Target, a bacterial Rrf2 family transcriptional regulator: MFTKSCDYGILATFYIANNSNEKKYVGLKEIADATSIPPHFLSKVLSILVKNKILSSTKGLNGGFKLKRNATKINMLDIIKAIDGTDIFDNCLLGLKECSDENPCLIHDHYKIIKEDFINLLSKETLQVLIEHLKNRENKN

Starting binder, a nanobody numbered sequentially along its chain: QVQLQESGGGLVQAGGSLRLSCAASGSISSNPAMGWYRQAPGKQREFVAISNGEEIDYAGSVKGRFTISRDNAKNTVYLQMNSLEPEDTAVYYCNVAEPYKKYWGQGTQVTVSA

The site spanned helices and loops near the target's N terminus. On one side, the binder's CDR1 and CDR2 met target Lys4, Pro38, His40 and Phe41. On the other, CDR3 lay against target Leu11 and the stretch from Asp33 to Ser36. Every structure and outcome described here was computed, and nothing was measured.

Trial 1 put tyrosine in place of the binder's Ile56, a CDR2 residue that only grazed target Phe41. The change was predicted to be tolerated, with no clear gain or loss. Tyrosine stayed just as peripheral, so its larger ring probably had little to pack against. The starting design was kept.

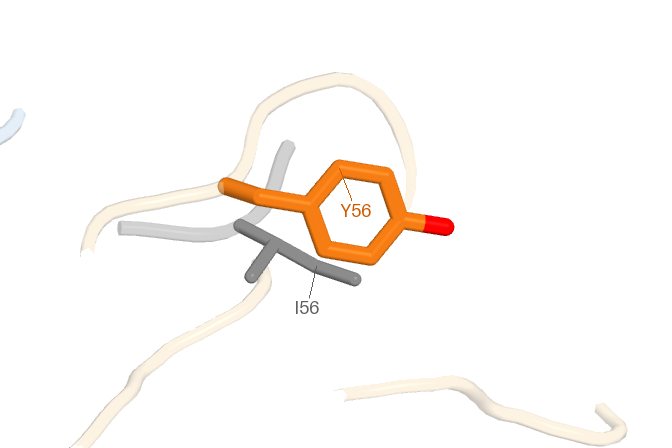
Tyrosine in place of Ile56, with no target residue near enough to draw; close-ups show old side chains in gray, new ones in orange and target residues in blue. The close-ups each come from a single predicted structure, whose polar contacts are dashed; the discussion ignores those that don't recur across predictions.

Trial 2 placed asparagine at Glu98 and leucine at Lys102, both in CDR3. The glutamate had brushed target Thr35 and Ser36, while the lysine had packed against Ser36 and formed a salt bridge with target Asp33. Predicted affinity fell sharply, and the binder had no reliable placement. Leucine cannot form that salt bridge, which may have mattered, though the asparagine could share the blame.

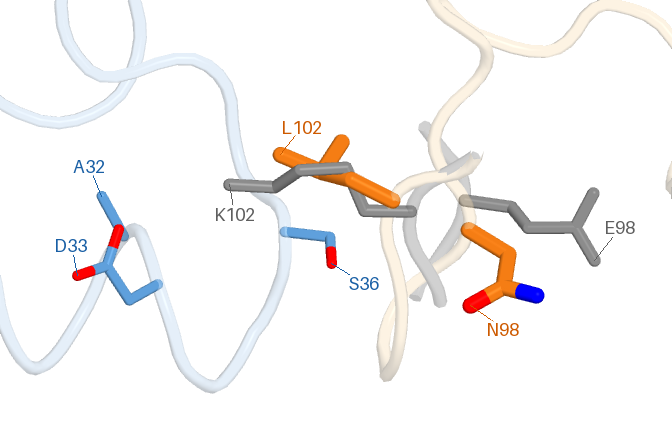
Leucine at 102 and asparagine at 98, overlaid on the earlier pose, with target Ala32, Asp33 and Ser36.

Trial 3 tried proline in place of CDR3's Lys101, whose backbone hydrogen-bonded to target Ser36. The variant came out far behind in the prediction, with no dependable pose. Proline lacks an amide hydrogen and restricts the backbone, so it probably disrupted that bond or the loop shape supporting it.

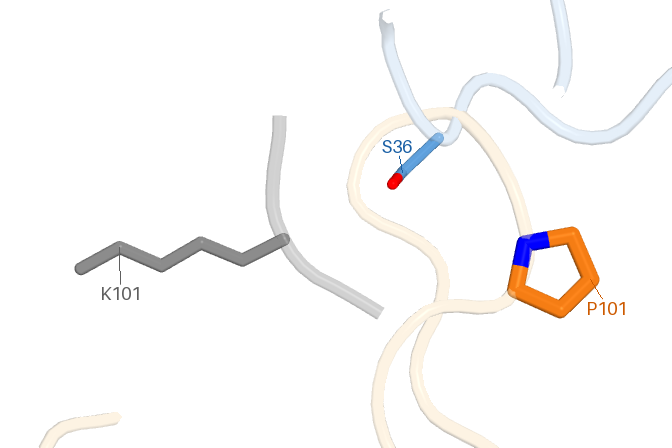
Proline at 101, overlaid on the earlier pose, with target Ser36.

Trial 4 combined isoleucine in place of the lightly engaged Glu98 with arginine in place of Tyr100. This CDR3 tyrosine had rested on target Leu11, Ala34 and Thr35, sharing a backbone-to-backbone hydrogen bond with the threonine. The pair was predicted to bind worse, and its position was uncertain. A charged arginine seems poorly suited to that largely nonpolar patch, but its effect was not isolated.

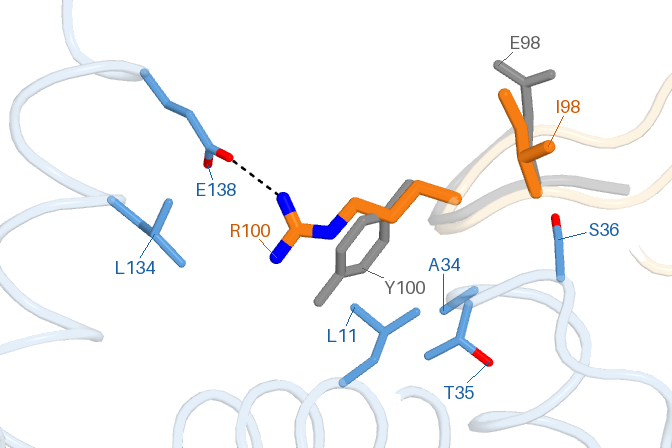
Arginine at 100 and isoleucine at 98, with target residues including Leu11, Ala34, Thr35 and Ser36.

Trial 5 put phenylalanine in place of Ile50, which sat in CDR2 against target Pro38 and Phe41, and methionine in place of Tyr100, on the Leu11 patch. This was predicted to be very damaging, and no convincing complex emerged. Both new residues are hydrophobic, so shape may have been the problem: a ring could crowd position 50, and a flexible chain could fill position 100 poorly.

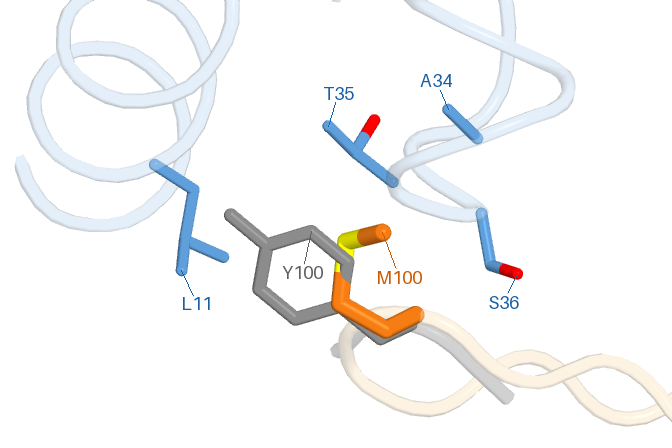
Methionine at 100, overlaid on the earlier pose, with target Leu11, Ala34, Thr35 and Ser36.

Trial 6 introduced tyrosine in place of Ile56, serine in place of Ala97 and tryptophan in place of Tyr100. The old residues had, respectively, skimmed target Phe41, packed against target Ser36 and covered the Leu11 patch. Predicted affinity rose, making this the best design so far. Trp100 kept the tyrosine's contacts, backbone bond included, and also reached target Phe14 and Tyr15. Tyr56 and Ser97 touched what their predecessors had. Elsewhere, binder Asn52 met target Tyr8, and binder Glu55 gained a salt bridge with target Lys44. The broader indole covering more nonpolar surface is a plausible explanation, although tryptophan was not introduced alone.

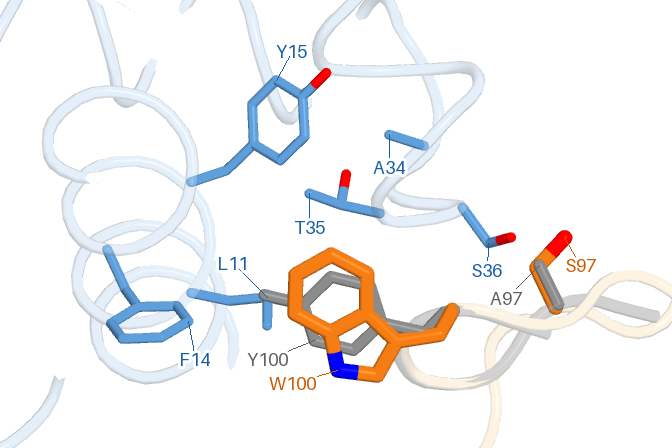
Tryptophan at 100 and serine at 97, with target Leu11, Phe14, Tyr15, Ala34, Thr35 and Ser36.

Trial 7 put glutamine in place of CDR1's Asn31, which made a backbone hydrogen bond to target Lys4, and valine in place of Glu98, at the fringe of target Thr35 and Ser36. The pair came out ahead in the prediction, and both changes were carried forward. Gln31 kept the bond and Val98 remained marginal, so the contacts did not explain the gain.

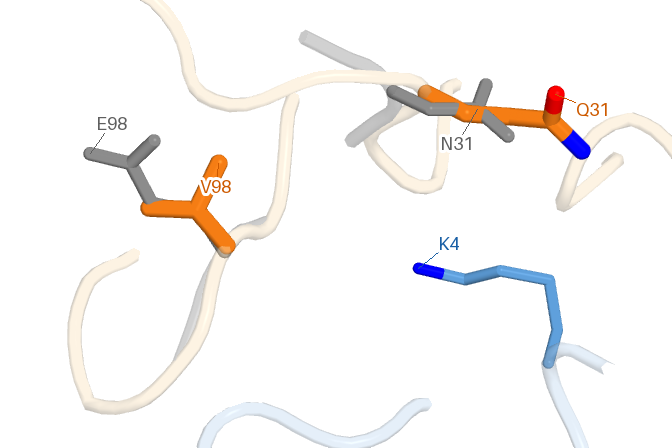
Glutamine at 31 and valine at 98, with target Lys4.

Trial 8 brought tryptophan in place of Asn52 and tyrosines in place of Val98 and Pro99. In CDR2, Asn52 had lain against target Lys4, Tyr8 and Phe41. In CDR3, Val98 had hardly met the target, and Pro99 had packed against target Leu11. The variant was predicted to bind much worse and found no settled orientation. The added rings may have overfilled the interface, or removing proline may have loosened CDR3.

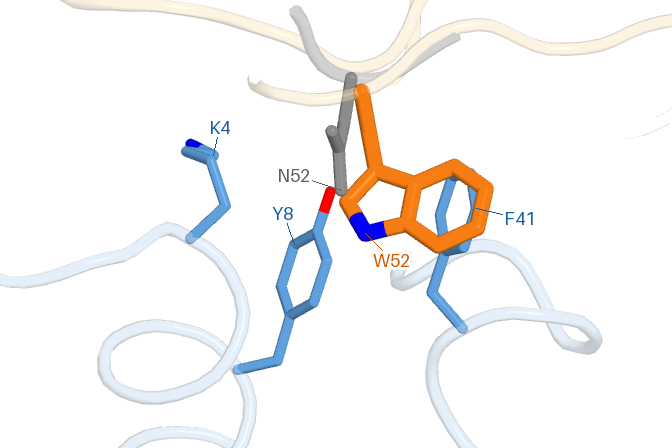
Tryptophan at 52, overlaid on the earlier pose, with target Lys4, Tyr8 and Phe41.

Trial 9 tested asparagine in place of Ser51, a CDR2 residue just within reach of target Phe41, and glutamate in place of Lys102, which leaned on target Ser36. Predicted affinity fell. Asn51 made no consistent contact, and Glu102 only brushed Ser36. Binder Ser97 gained a hydrogen bond to the Ser36 backbone, but binder Asp57 left target His40. Glutamate may have been repelled by nearby target Asp33, though the two changes could not be separated.

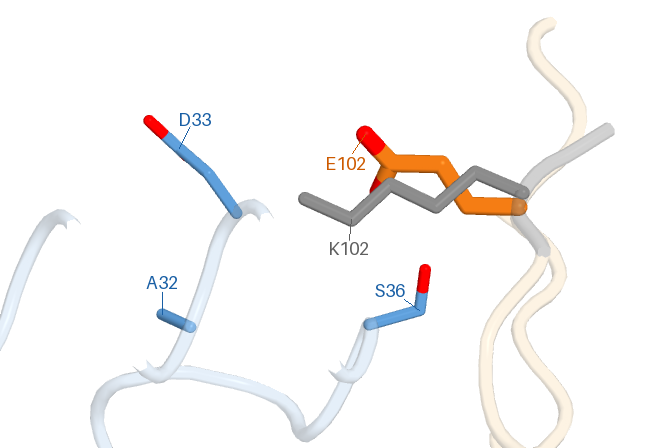
Glutamate at 102, with target Ala32, Asp33 and Ser36.

Trial 10 set arginine in place of Tyr56, at the edge of target Phe41, and asparagine in place of Asp57, which packed against target His40. The prediction put this variant far behind, without a trustworthy pose. Both changes made CDR2 more positive, which may be unfavorable near target Lys4 and Lys44.

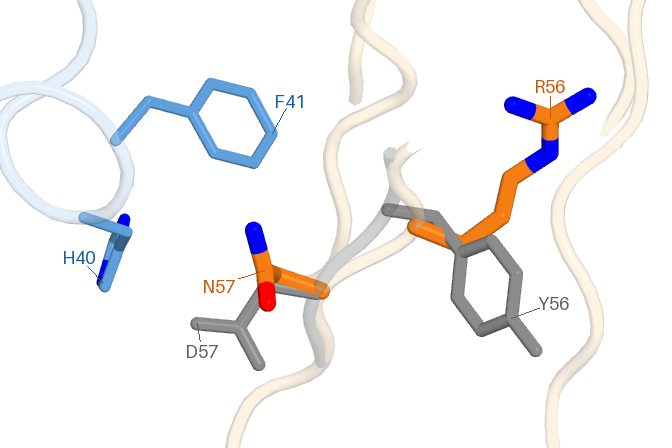
Asparagine at 57 and arginine at 56, overlaid on the earlier pose, with target His40 and Phe41.

Trial 11 used histidine in place of Tyr56, glycine in place of Asp57 and phenylalanine in place of Pro99. The old residues had grazed target Phe41, rested on target His40 and packed against target Leu11, respectively. Together the changes were predicted to be strongly damaging. His56 and Gly57 only skimmed His40 and Phe41, while Phe99 spread across target Asp7, Tyr8 and Leu11. Binder Lys102 regained its salt bridge with target Asp33, but Trp100 lost target Tyr15 and Glu54 lost target Thr3. The new ring may have gained its contacts by displacing better ones, and glycine may have slackened CDR2.

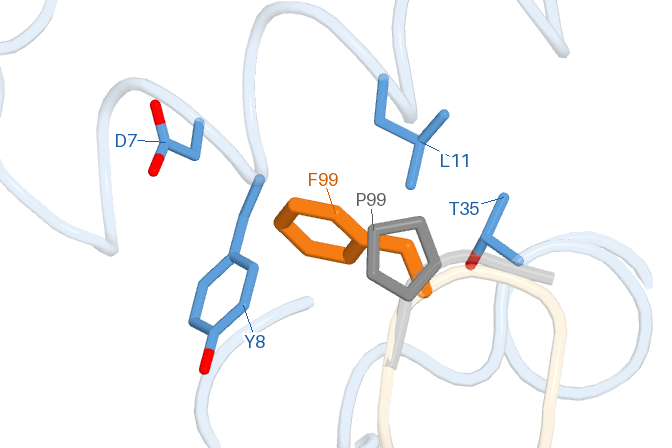
Phenylalanine at 99, with target Asp7, Tyr8, Leu11 and Thr35.

Trial 12 put valine in place of Glu55, glutamine in place of Ser97 and leucine in place of Val98. In CDR2, Glu55 had packed against target Phe41 and paired with target Lys44; the other two had lightly touched the target around Ser36. Predicted affinity dropped steeply, and the binder could not be placed with confidence. Losing the salt bridge was one likely cost, and the longer CDR3 side chains may have added crowding.

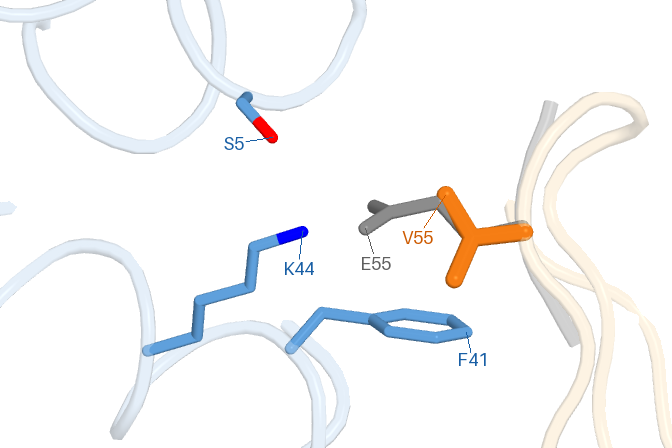
Valine at 55, overlaid on the earlier pose, with target Ser5, Phe41 and Lys44.

Trial 13 tried threonine in place of Trp100, which covered target Leu11, Phe14, Tyr15, Ala34 and Thr35. The variant was predicted to bind far worse, with no well-defined pose. This lone change showed how much the modelled interface depended on position 100. Threonine is probably too short to span the patch, even though its backbone could in principle still bond to Thr35.

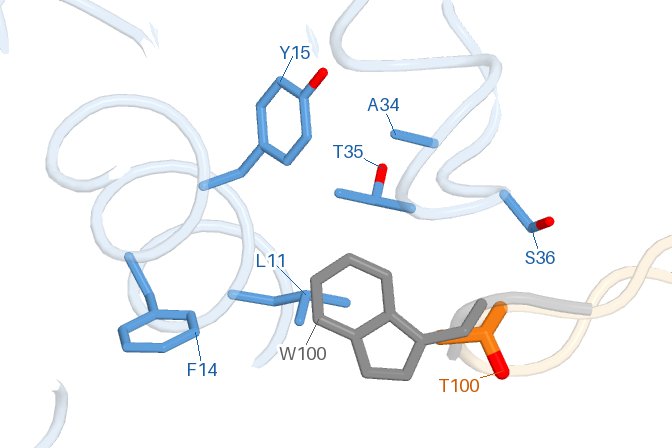
Threonine at 100, with target Leu11, Phe14, Tyr15, Ala34, Thr35 and Ser36.

Trial 14 put alanine in place of Asp57, the CDR2 residue against target His40. The change was predicted to be advantageous and gave the best design so far. Ala57 packed against both His40 and target Phe41. A methyl group probably fitted close to these rings without the cost of stripping water from a carboxylate.

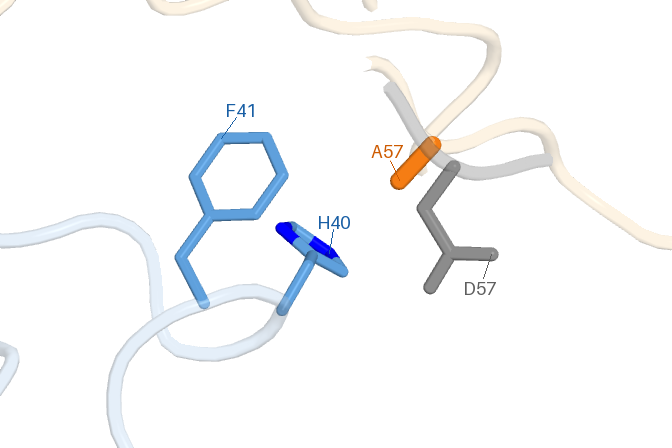
Alanine at 57, with target His40 and Phe41.

Trial 15 tested arginine in place of Ile50, which lay on target Pro38 and Phe41. Predicted affinity fell heavily, and no credible binding position remained. A long, charged side chain was probably a poor substitute for compact hydrophobic packing against those two rings.

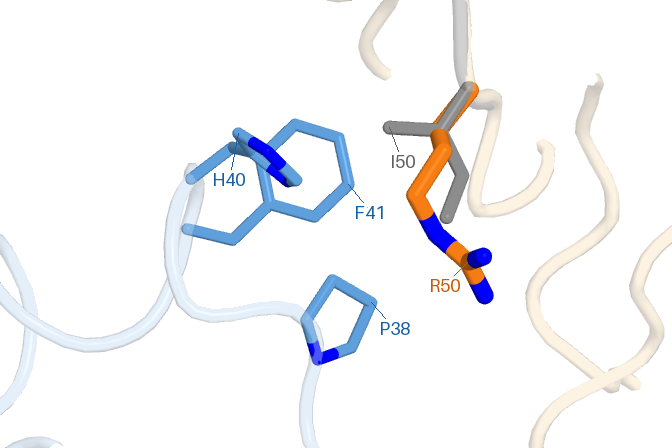
Arginine at 50, overlaid on the earlier pose, with target Pro38, His40 and Phe41.

Trial 16 changed CDR2 with phenylalanine in place of Asn52, lysine in place of Glu55 and arginine in place of Tyr56. Asn52 had packed against target Lys4 and Phe41, Glu55 had met Phe41 and paired with target Lys44, and Tyr56 had been peripheral. The variant came out far behind in the prediction, and its pose was unresolved. Lysine at 55 would turn an attraction to Lys44 into repulsion, though the extra arginine or the bulk at 52 could also have been responsible.

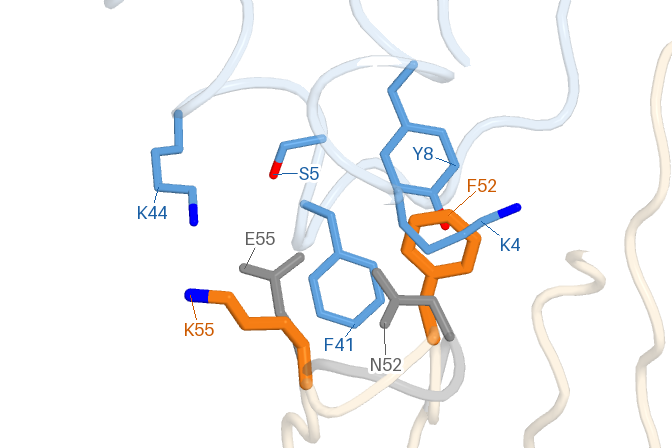
Phenylalanine at 52 and lysine at 55, overlaid on the earlier pose, with target Lys4, Ser5, Tyr8, Phe41 and Lys44.

Trial 17 paired leucine in place of Ala57, which touched target His40 and Phe41, with proline in place of Val98, which brushed target Thr35 and Ser36. It was predicted to bind worse. Leu57 kept His40 but lost Phe41, Pro98 stayed marginal, and binder Lys102 again paired with target Asp33. Leucine may have been too large to sit as alanine did, or proline may have strained CDR3.

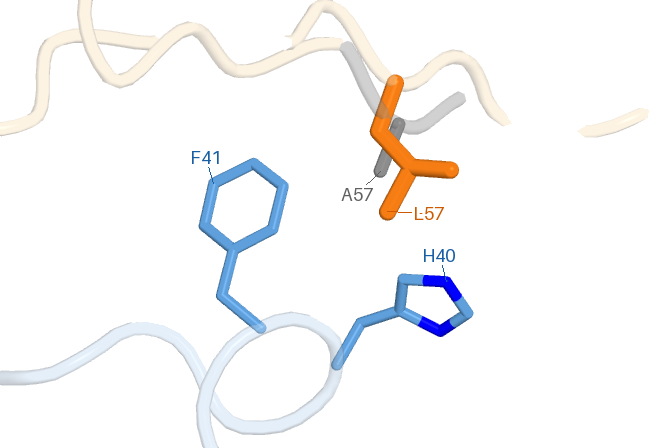
Leucine at 57, with target His40 and Phe41.

The best design overall came from trial 14 and carried the changes Gln31, Tyr56, Ala57, Ser97, Val98 and Trp100. It was predicted to bind far better than the start, with moderate confidence in the modelled interface.

Final binder: QVQLQESGGGLVQAGGSLRLSCAASGSISSQPAMGWYRQAPGKQREFVAISNGEEYAYAGSVKGRFTISRDNAKNTVYLQMNSLEPEDTAVYYCNVSVPWKKYWGQGTQVTVSA

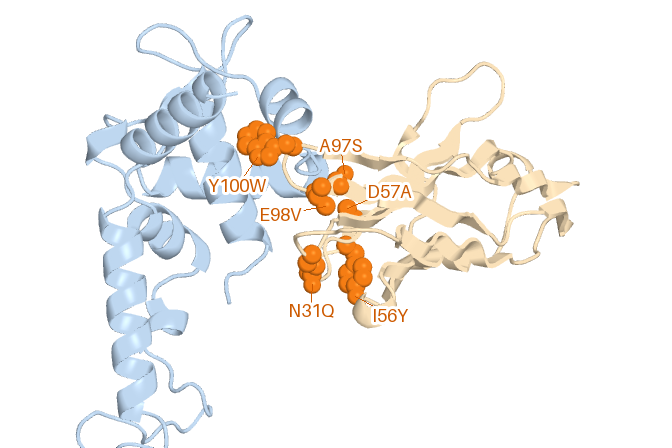
The whole final complex, with the target in pale blue, the binder in pale orange and side chains that differ from the start as orange spheres.

The predictions favored a binder that covered two largely nonpolar patches. At target Leu11, Phe14, Tyr15 and Ala34, they favored a broad aromatic at binder position 100, with tryptophan in the best design and Pro99 beside it. At target Pro38, His40 and Phe41, they favored compact hydrophobic residues, Ile50 and Ala57, accompanied in the final model by binder Ala33 and framework Phe47.

Polar contacts framed these patches. The backbones of binder residues 100 and 101 bonded to target Thr35 and Ser36, and binder Gln31 and Glu54 bonded to target Lys4. Keeping an acid at 55 opposite target Lys44 and a lysine at 102 beside target Ser36 also appeared preferable, although neither was tested alone, and the salt bridge from Lys102 to target Asp33 came and went without tracking the outcome.

The clearest things to avoid, by these predictions, were arginine at binder position 50, a small residue such as threonine at 100 and proline at 101. Combined changes also argued, less firmly, against added positive charge in CDR2, large rings at 52 or 99, and a side chain bulkier than alanine at 57.